# Side-chain changes in a minibinder against a HigA family antidote protein

A phenylalanine near the target's C-terminus stood out in the binding site, touched by side chains from two helices of a 92-residue minibinder. The target was a HigA family addiction module antidote protein from Bacteroidota, possibly a single domain of it.

Target sequence: MTMFAPAHPGELIKETIEGLREETGNKLTLEEVASGLDISRKTLSAIINQKQGISPEMALKLAKAFNTSPNFWLSTRKL

Starting binder: NSESLASAAMRYFRYIQEKVEEIIDKLEEIGSEDAAKKLAKIIRKIFKSPRRRRTFKLILEMKREEYREENPELSELIEALLEELEKLDEEE

The predicted pose of the binder on its target:
Amino acid sequence: MTMFAPAHPGELIKETIEGLREETGNKLTLEEVASGLDISRKTLSAIINQKQGISPEMALKLAKAFNTSPNFWLSTRKL
Amino acid sequence: NSESLASAAMRYFRYIQEKVEEIIDKLEEIGSEDAAKKLAKIIRKIFKSPRRRRTFKLILEMKREEYREENPELSELIEALLEELEKLDEEE
């Protein structure tokens, strides 16, 4: 019996974007975030909507942008 | 005020992540699950915004998984903290 679904990295990215929008009133777009991550908007949207997991290449880009380890982003992809 | 919005999003994340790291350091320092209940109440005082608390919990969940193999005792303490945070959210 599984008690909890583990957090998907896409949820964390989505919550970060929505949190910033809420606190500042800025209309941060997916295009702007994707540009800052050096990925396509389509890829970012797929991750946020949990349509795909985090590849090792993506983990490196996320780690650089968010100042984390790559493993931070990879540790949940198997769950 | 001309900072890119993407950079602002990363700073929002890093601020919350910094608080997660501080709490994890405290959990490790105390080394007992009894601390989880007290720390959960402190987190709710720091983060009155439900959205910031949800981001905090998501970062904690990812840290729990990151530590699961290399520091399972700390991972278990993080799990206890998540459980206490969930209990407090349900009481309100």
């Amino acid at each position: 019996m599984t008690m909890f679904a583990p957090a998907h990295p896409g949820e964390l990215i989505k919550e970060t974007i929505e949190g910033l929008r809420e606190e500042t009133g800025n209309k941060l777009t997916l295009e702007e975030v994707a540009s800052g991550l050096d990925i396509s908007r389509k890829t970012l949207s797929a991750i946020i909507n949990q349509k795909q997991g985090i590849s090792p290449e993506m983990a490196l880009k996320l780690a650089k942008a968010f100042n984390t380890s790559p493993n931070f982003w990879l540790s949940t992809r198997k769950l | 005020n001309s900072e890119s919005l993407a950079s602002a999003a990363m700073r929002y994340f890093r601020y919350i992540q910094e608080k997660v790291e501080e709490i994890i350091d405290k959990l490790e320092e105390i080394g007992s699950e009894d601390a989880a209940k007290k720390l959960a109440k402190i987190i709710r005082k720091i983060f009155k915004s439900p959205r910031r608390r949800r981001t905090f919990k998501l970062i904690l969940e990812m840290k729990r998984e990151e530590y699961r193999e290399e520091n399972p005792e700390l991972s278990e303490l993080i799990e206890a903290l998540l459980e206490e945070l969930e209990k407090l959210d349900e009481e309100e």

All structures were computed, and each outcome reflects how a structure prediction model rated the interface, with nothing measured. Every mutant was made from the best design so far, called the parent. Residues belong to the binder unless assigned to the target.

## Glutamate 79 to tyrosine

Glu79, on helix 4, grazed target Phe4. Tyrosine was predicted to leave binding about the same, and the parent was kept. The ring packed against target Phe4, apparently too peripheral a contact to matter.

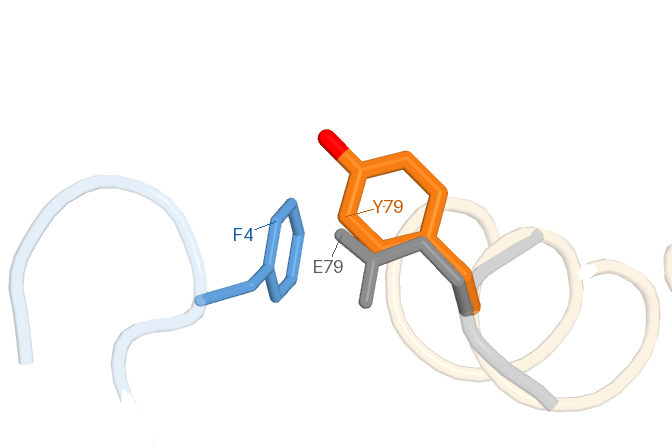
Glutamate 79 to tyrosine beside target Phe4, with the old side chain gray, the new one orange and the target blue. In every panel, a dashed line is a polar contact in that particular model; the description keeps to bonds found in a majority of the models.

## Alanine 9 to leucine, serine 49 to arginine, arginine 54 to lysine, glutamate 61 to lysine

Ala9, on helix 1, scarcely reached target Thr16, Leu20 and Leu28, while loop residue Ser49 brushed target Glu22. On helix 3, Arg54 formed a salt bridge with target Glu15, and Glu61 touched target Ala7. The four changes were predicted to strengthen binding, and this mutant became the parent.

Leu9 nestled among target Thr16, Ile17, Leu20, Leu28 and Val33, Arg49 met target Glu23, and both lysines preserved the earlier contacts. Filling a hydrophobic hollow plausibly helped, although no change was tested alone.

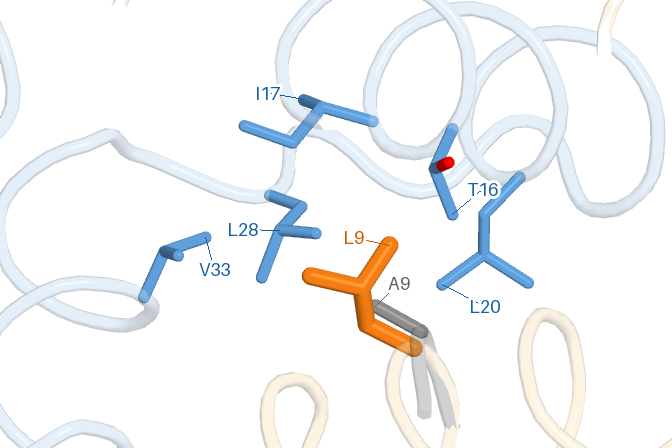
Alanine 9 to leucine among target Thr16, Ile17, Leu20, Leu28 and Val33.

## Methionine 10 to phenylalanine

Met10, on helix 1, lay against target Gly36, Leu37, Ala65 and Phe66. Phenylalanine was predicted to boost binding and was carried forward. It touched the same residues, suggesting that a rigid ring covered this nonpolar patch better than a flexible chain.

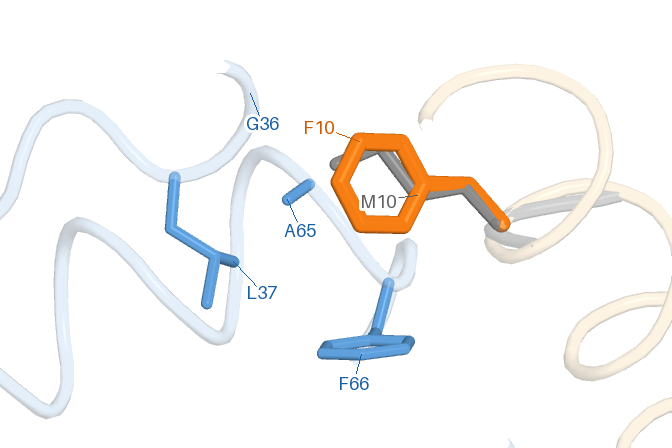
Methionine 10 to phenylalanine beside target Gly36, Leu37, Ala65 and Phe66.

## Leucine 5 to isoleucine, leucine 9 to valine, arginine 49 to asparagine, threonine 55 to asparagine

Leu5 touched target Asn26, Leu28 and Glu32, beside the hollow holding Leu9. Arg49 contacted target Glu23, and Thr55 skimmed target Leu12, Glu15 and Thr16. This combination was predicted to weaken binding and was dropped.

Val9 reached only target Leu20 and Leu28, and positions 5 and 49 also lost packing. These losses probably outweighed new hydrogen bonds from Asn55 to the target backbone.

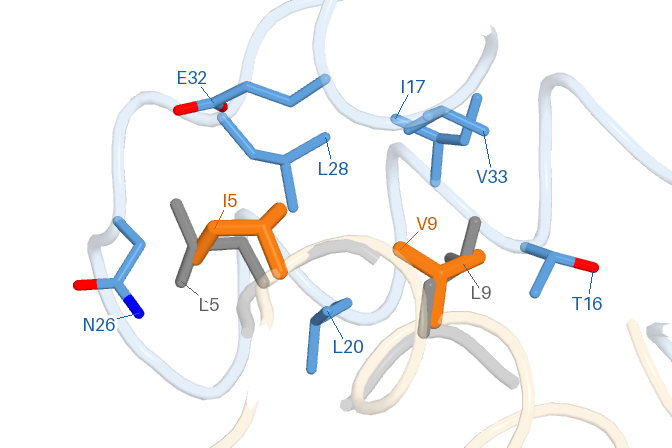
Leucine 9 to valine and leucine 5 to isoleucine near target Leu20, Leu28 and Glu32.

## Arginine 14 to leucine, isoleucine 59 to threonine, arginine 64 to leucine, glutamate 66 to lysine

Arg14 hydrogen-bonded to the backbone of target Ala65, and Arg64 touched target Phe4. Ile59 and Glu66 flanked target Phe72, with Glu66 also bonding to target Ser69. The changes were predicted to diminish binding sharply, so the parent stayed. The mutant could not be placed reliably, perhaps because polar anchors and nonpolar packing were disturbed together.

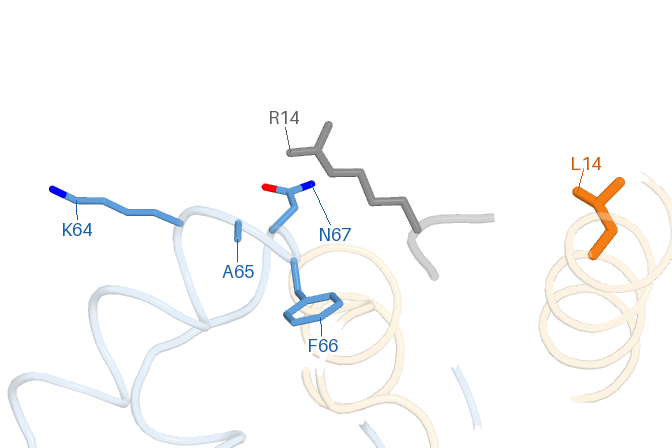
Arginine 14 to leucine, overlaid on the parent's pose, near target Lys64, Ala65, Phe66 and Asn67.

## Phenylalanine 13 to proline, isoleucine 59 to valine, glutamate 66 to proline, arginine 68 to serine

Phe13 sat among target Leu12, Thr16, Phe66, Thr68 and Phe72. Ile59 and Glu66 also touched target Phe72, whereas Arg68 had no steady partner. Predicted binding weakened greatly, and the mutant was discarded. No dependable binding geometry emerged. Proline lacks the backbone hydrogen that helices rely on, so both contact helices may have been distorted.

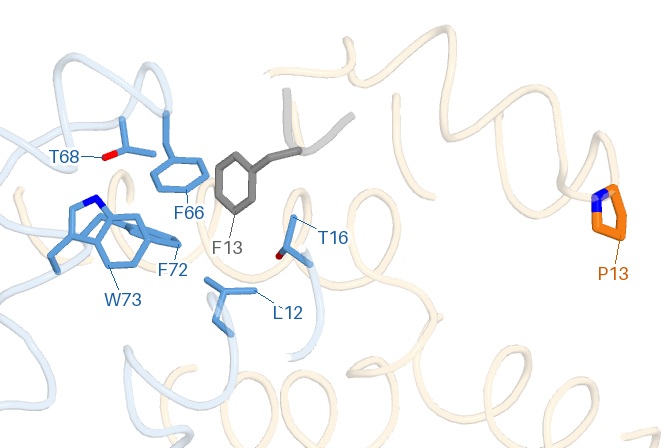
Phenylalanine 13 to proline, overlaid on the parent's pose, near target Leu12, Phe66 and Phe72.

## Arginine 64 to glutamine

Arg64, on helix 3, rested against target Phe4. Glutamine made little difference to predicted binding and was not retained. It had no lasting target contact, which implied that the arginine's packing was dispensable.

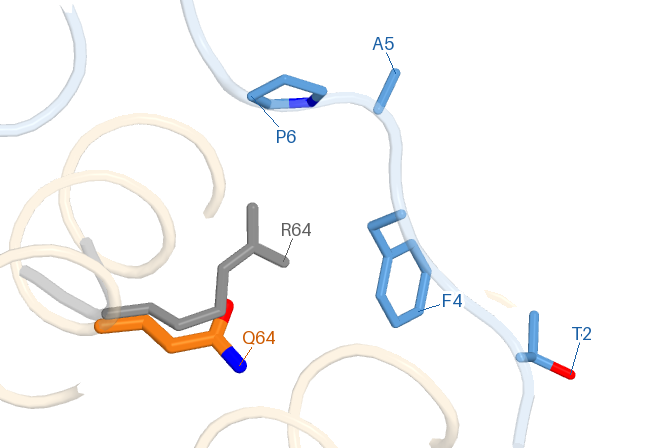
Arginine 64 to glutamine near target Thr2, Phe4, Ala5 and Pro6.

## Glutamate 79 to methionine

Glu79 lightly touched target Thr2, Met3 and Phe4. With methionine, predicted binding held level and the parent remained. Met79 only brushed target Phe4, probably burying little surface.

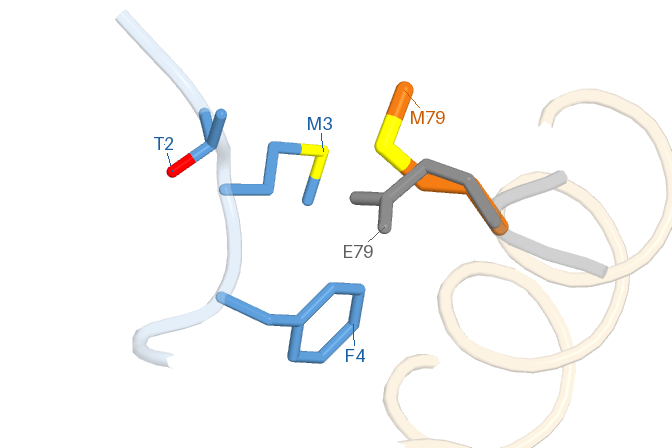
Glutamate 79 to methionine near target Thr2, Met3 and Phe4.

## Glutamine 17 to histidine

Gln17, on helix 1, hydrogen-bonded to the backbone of target Asn67. Histidine was predicted to strengthen binding, giving a new parent.

His17 traded that bond for packing against target Thr68. Meanwhile, Phe13 reached target Trp73, and Arg14 added a hydrogen bond to the backbone of target Lys64. The ring may therefore have seated this whole stretch of helix more snugly.

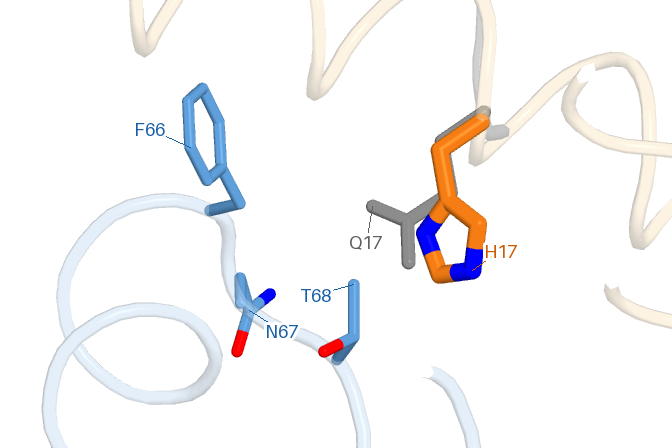
Glutamine 17 to histidine beside target Phe66, Asn67 and Thr68.

## Lysine 63 to tyrosine

Lys63, on helix 3, leaned on target Phe72. Tyrosine left predicted binding essentially unchanged and was not adopted. It touched the same ring, while Glu66 lost its hydrogen bonds to the target. Either better packing offset that loss or the bonds contributed little.

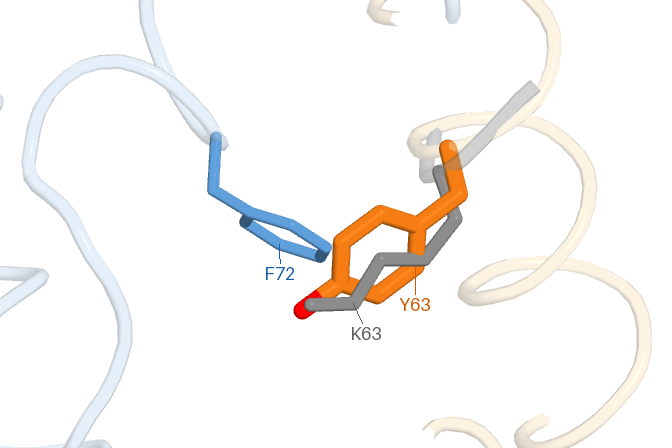
Lysine 63 to tyrosine beside target Phe72.

## Glutamate 33 to isoleucine

Glu33 lay on helix 2, away from the target. Isoleucine was predicted to have no appreciable effect on binding, and the parent stood. The new side chain was likewise out of reach.

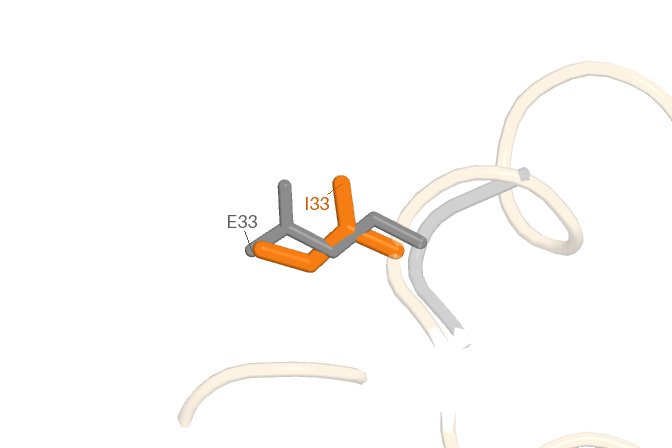
Glutamate 33 to isoleucine, with no target residue close enough to draw.

## Glutamate 66 to leucine

Glu66, on helix 3, packed against target Asn71 and Phe72 and hydrogen-bonded to target Ser69 and the backbone of target Phe72. Leucine alone was predicted to weaken binding severely and was rejected.

The mutant had no reliable placement. A nonpolar side chain may be ill suited to these polar target groups. Lost hydrogen bonds were an incomplete explanation, however, since the Tyr63 mutant had shed them without evident cost.

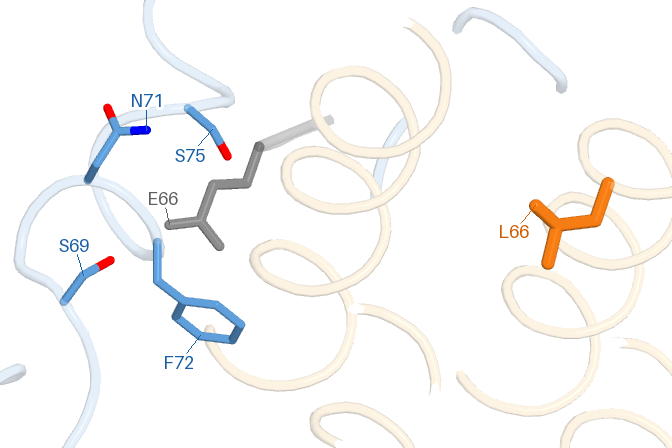
Glutamate 66 to leucine, overlaid on the parent's pose, near target Ser69, Asn71, Phe72 and Ser75.

## Tyrosine 12 to phenylalanine, phenylalanine 13 to histidine, threonine 55 to alanine, arginine 68 to tyrosine

Tyr12 covered target Thr16, Gly19, Leu20 and Glu23, and Phe13 met the aromatic cluster of target Phe66, Phe72 and Trp73. Thr55 made only glancing contacts, and Arg68 no steady ones. A large drop in predicted binding left the parent in place.

Phe12 kept the tyrosine's partners, and Ala55 and Tyr68 hardly touched the target, but His13 lost target Thr16 and Phe72. A smaller, polar ring in a hydrophobic pocket was the likeliest cause, though it was not isolated.

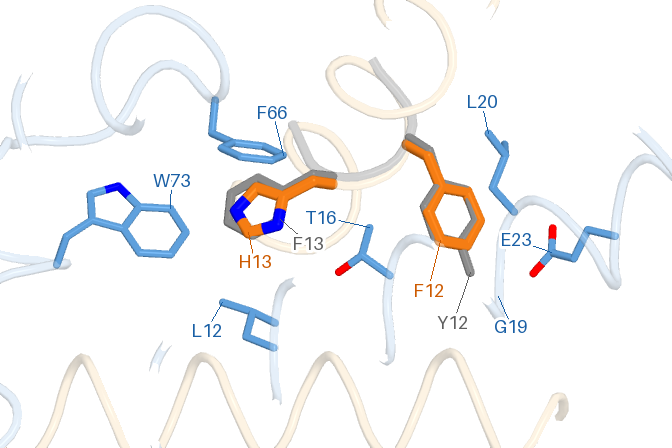
Phenylalanine 13 to histidine and tyrosine 12 to phenylalanine near target Thr16, Leu20, Phe66 and Trp73.

## Leucine 9 to valine, tyrosine 12 to phenylalanine, arginine 14 to glycine, arginine 52 to alanine

Leu9 and Tyr12 both touched target Thr16 and Leu20, Arg14 bonded to the target backbone, and Arg52 formed a salt bridge with target Glu23. Together, the replacements were predicted to diminish binding greatly and were abandoned.

Val9 again underfilled the hollow, Phe12 lost target Thr16, and neither Gly14 nor Ala52 held a contact. These losses probably accumulated, and glycine may also have loosened helix 1.

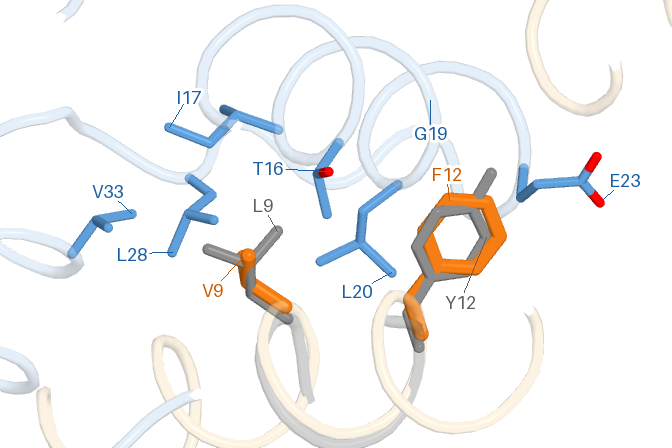
Leucine 9 to valine and tyrosine 12 to phenylalanine near target Thr16, Leu20, Glu23 and Leu28.

## Alanine 6 to threonine, leucine 9 to tyrosine, arginine 51 to lysine, arginine 52 to histidine

Ala6 skirted the hollow occupied by Leu9. Arg51 formed salt bridges with target Glu15 and Glu18, as Arg52 did with target Glu23. Binding was predicted to weaken, and the parent was kept.

Thr6 remained marginal, while Tyr9 fitted the hollow and hydrogen-bonded to target Thr16. Neither Lys51 nor His52 formed a salt bridge, although His52 hydrogen-bonded to target Glu23. Poorer pairing with this acidic target helix may explain the decline.

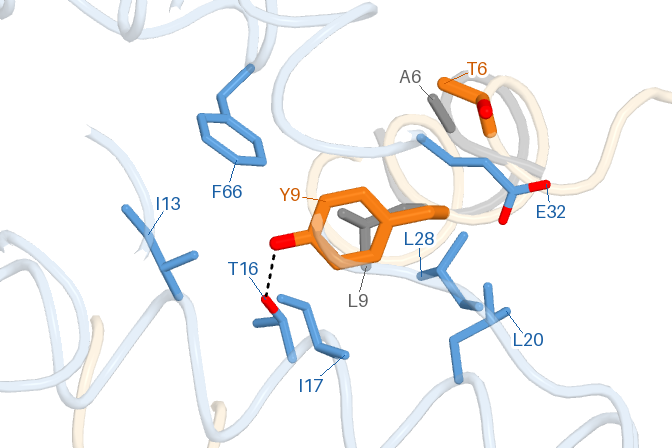
Leucine 9 to tyrosine and alanine 6 to threonine near target Thr16, Leu20, Leu28 and Glu32.

## Tyrosine 12 to lysine

Tyr12, on helix 1, lay across target Thr16, Gly19, Leu20 and Glu23. Lysine was predicted to diminish binding drastically and was not kept. No trustworthy complex was obtained. Having no side chain, target Gly19 probably left a flat surface that a ring could cover and a charged chain could not, despite the nearby glutamates.

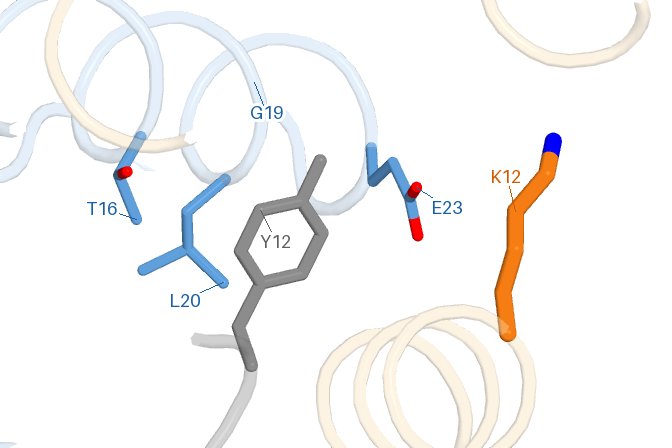
Tyrosine 12 to lysine, overlaid on the parent's pose, near target Thr16, Gly19, Leu20 and Glu23.

## Arginine 14 to tyrosine, arginine 49 to histidine, threonine 55 to glutamine, glutamate 79 to leucine

Arg14 bonded to the backbone of target Lys64 and Ala65, Arg49 touched target Glu23, and Thr55 and Glu79 made faint contacts. The set was predicted to weaken binding and was dropped.

His49 hydrogen-bonded to target Glu22, Gln55 bonded to the backbone of target Glu15, and Leu79 met target Phe4. Tyr14, however, retained only packing against target Asn67, and losing the arginine's bonds may have outweighed those gains.

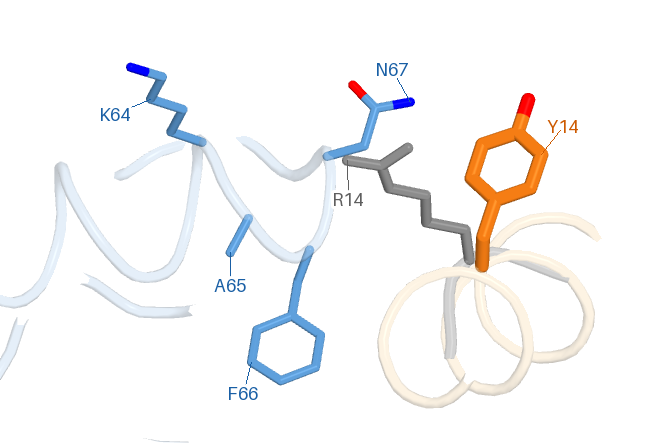
Arginine 14 to tyrosine beside target Lys64, Ala65, Phe66 and Asn67.

## Serine 32 to lysine

Ser32, in a loop, had no stable target contact. Predicted binding was much the same with lysine, so the parent stayed. Lys32 also remained clear of the interface.

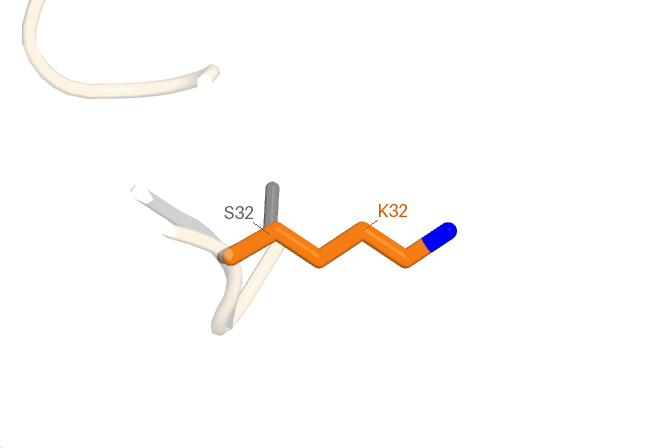
Serine 32 to lysine, with no target residue near enough to show.

## Aspartate 89 to glutamate

Asp89, on helix 4, had no regular target partner. Glutamate was predicted neither to boost nor to diminish binding and was left out. It preserved the charge and found no partner either.

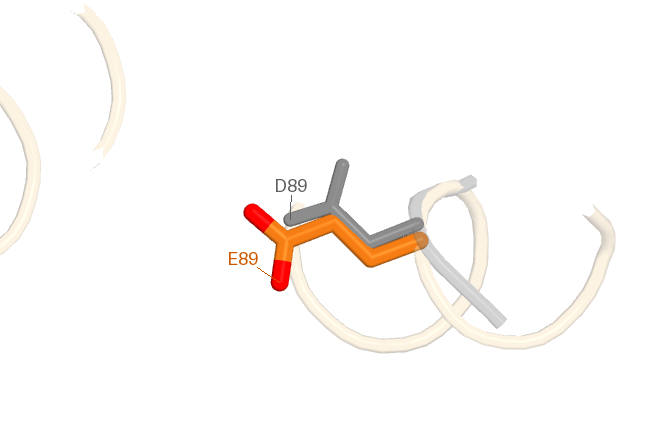
Aspartate 89 to glutamate, with no target residue in drawing range.

## The final design and the target's preferences

The best design was the His17 mutant, predicted to bind far more strongly than the starting binder, with a confidently modelled interface. It also carried Leu9, Phe10, Arg49, Lys54 and Lys61 from earlier parents.

Final binder: NSESLASALFRYFRYIHEKVEEIIDKLEEIGSEDAAKKLAKIIRKIFKRPRRRKTFKLILKMKREEYREENPELSELIEALLEELEKLDEEE

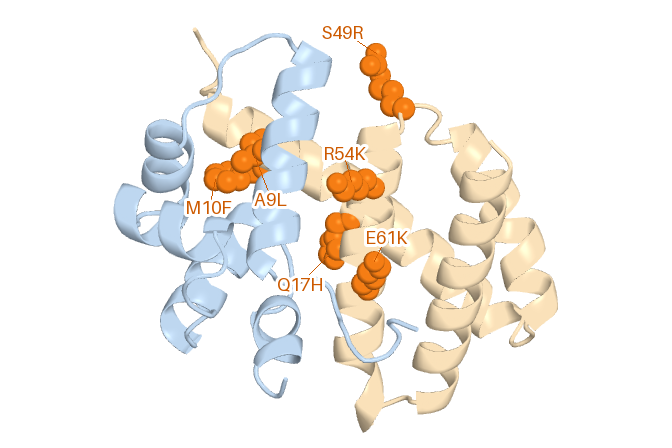
The final complex, with the target pale blue, the binder pale orange and side chains that differ from the start as orange spheres.

The predictions favored a bulky, largely nonpolar face on helix 1: leucine at 9 in the hollow beside target Leu20, phenylalanine at 10, an aromatic ring at 12 over target Gly19, and phenylalanine at 13 against the target's aromatic cluster. Arg14 and His17 extended this face toward the target loop at Asn67 and Thr68. On helix 3, the favored design paired arginines at 51 and 52 with target glutamates and kept glutamate at 66 beside target Ser69, with nonpolar Leu58, Ile59 and Met62 packed in between. Single changes supported the choices at 10, 12, 17 and 66, while the rest were inferred from combined changes or contacts alone.

Changes near the target's N-terminus or away from the interface offered no predicted benefit. The predictions argued most directly against lysine at 12 and leucine at 66. More tentatively, they disfavored a smaller side chain at 9, a polar ring at 13, loss of the arginines at 14, 51 and 52, and proline in the contact helices.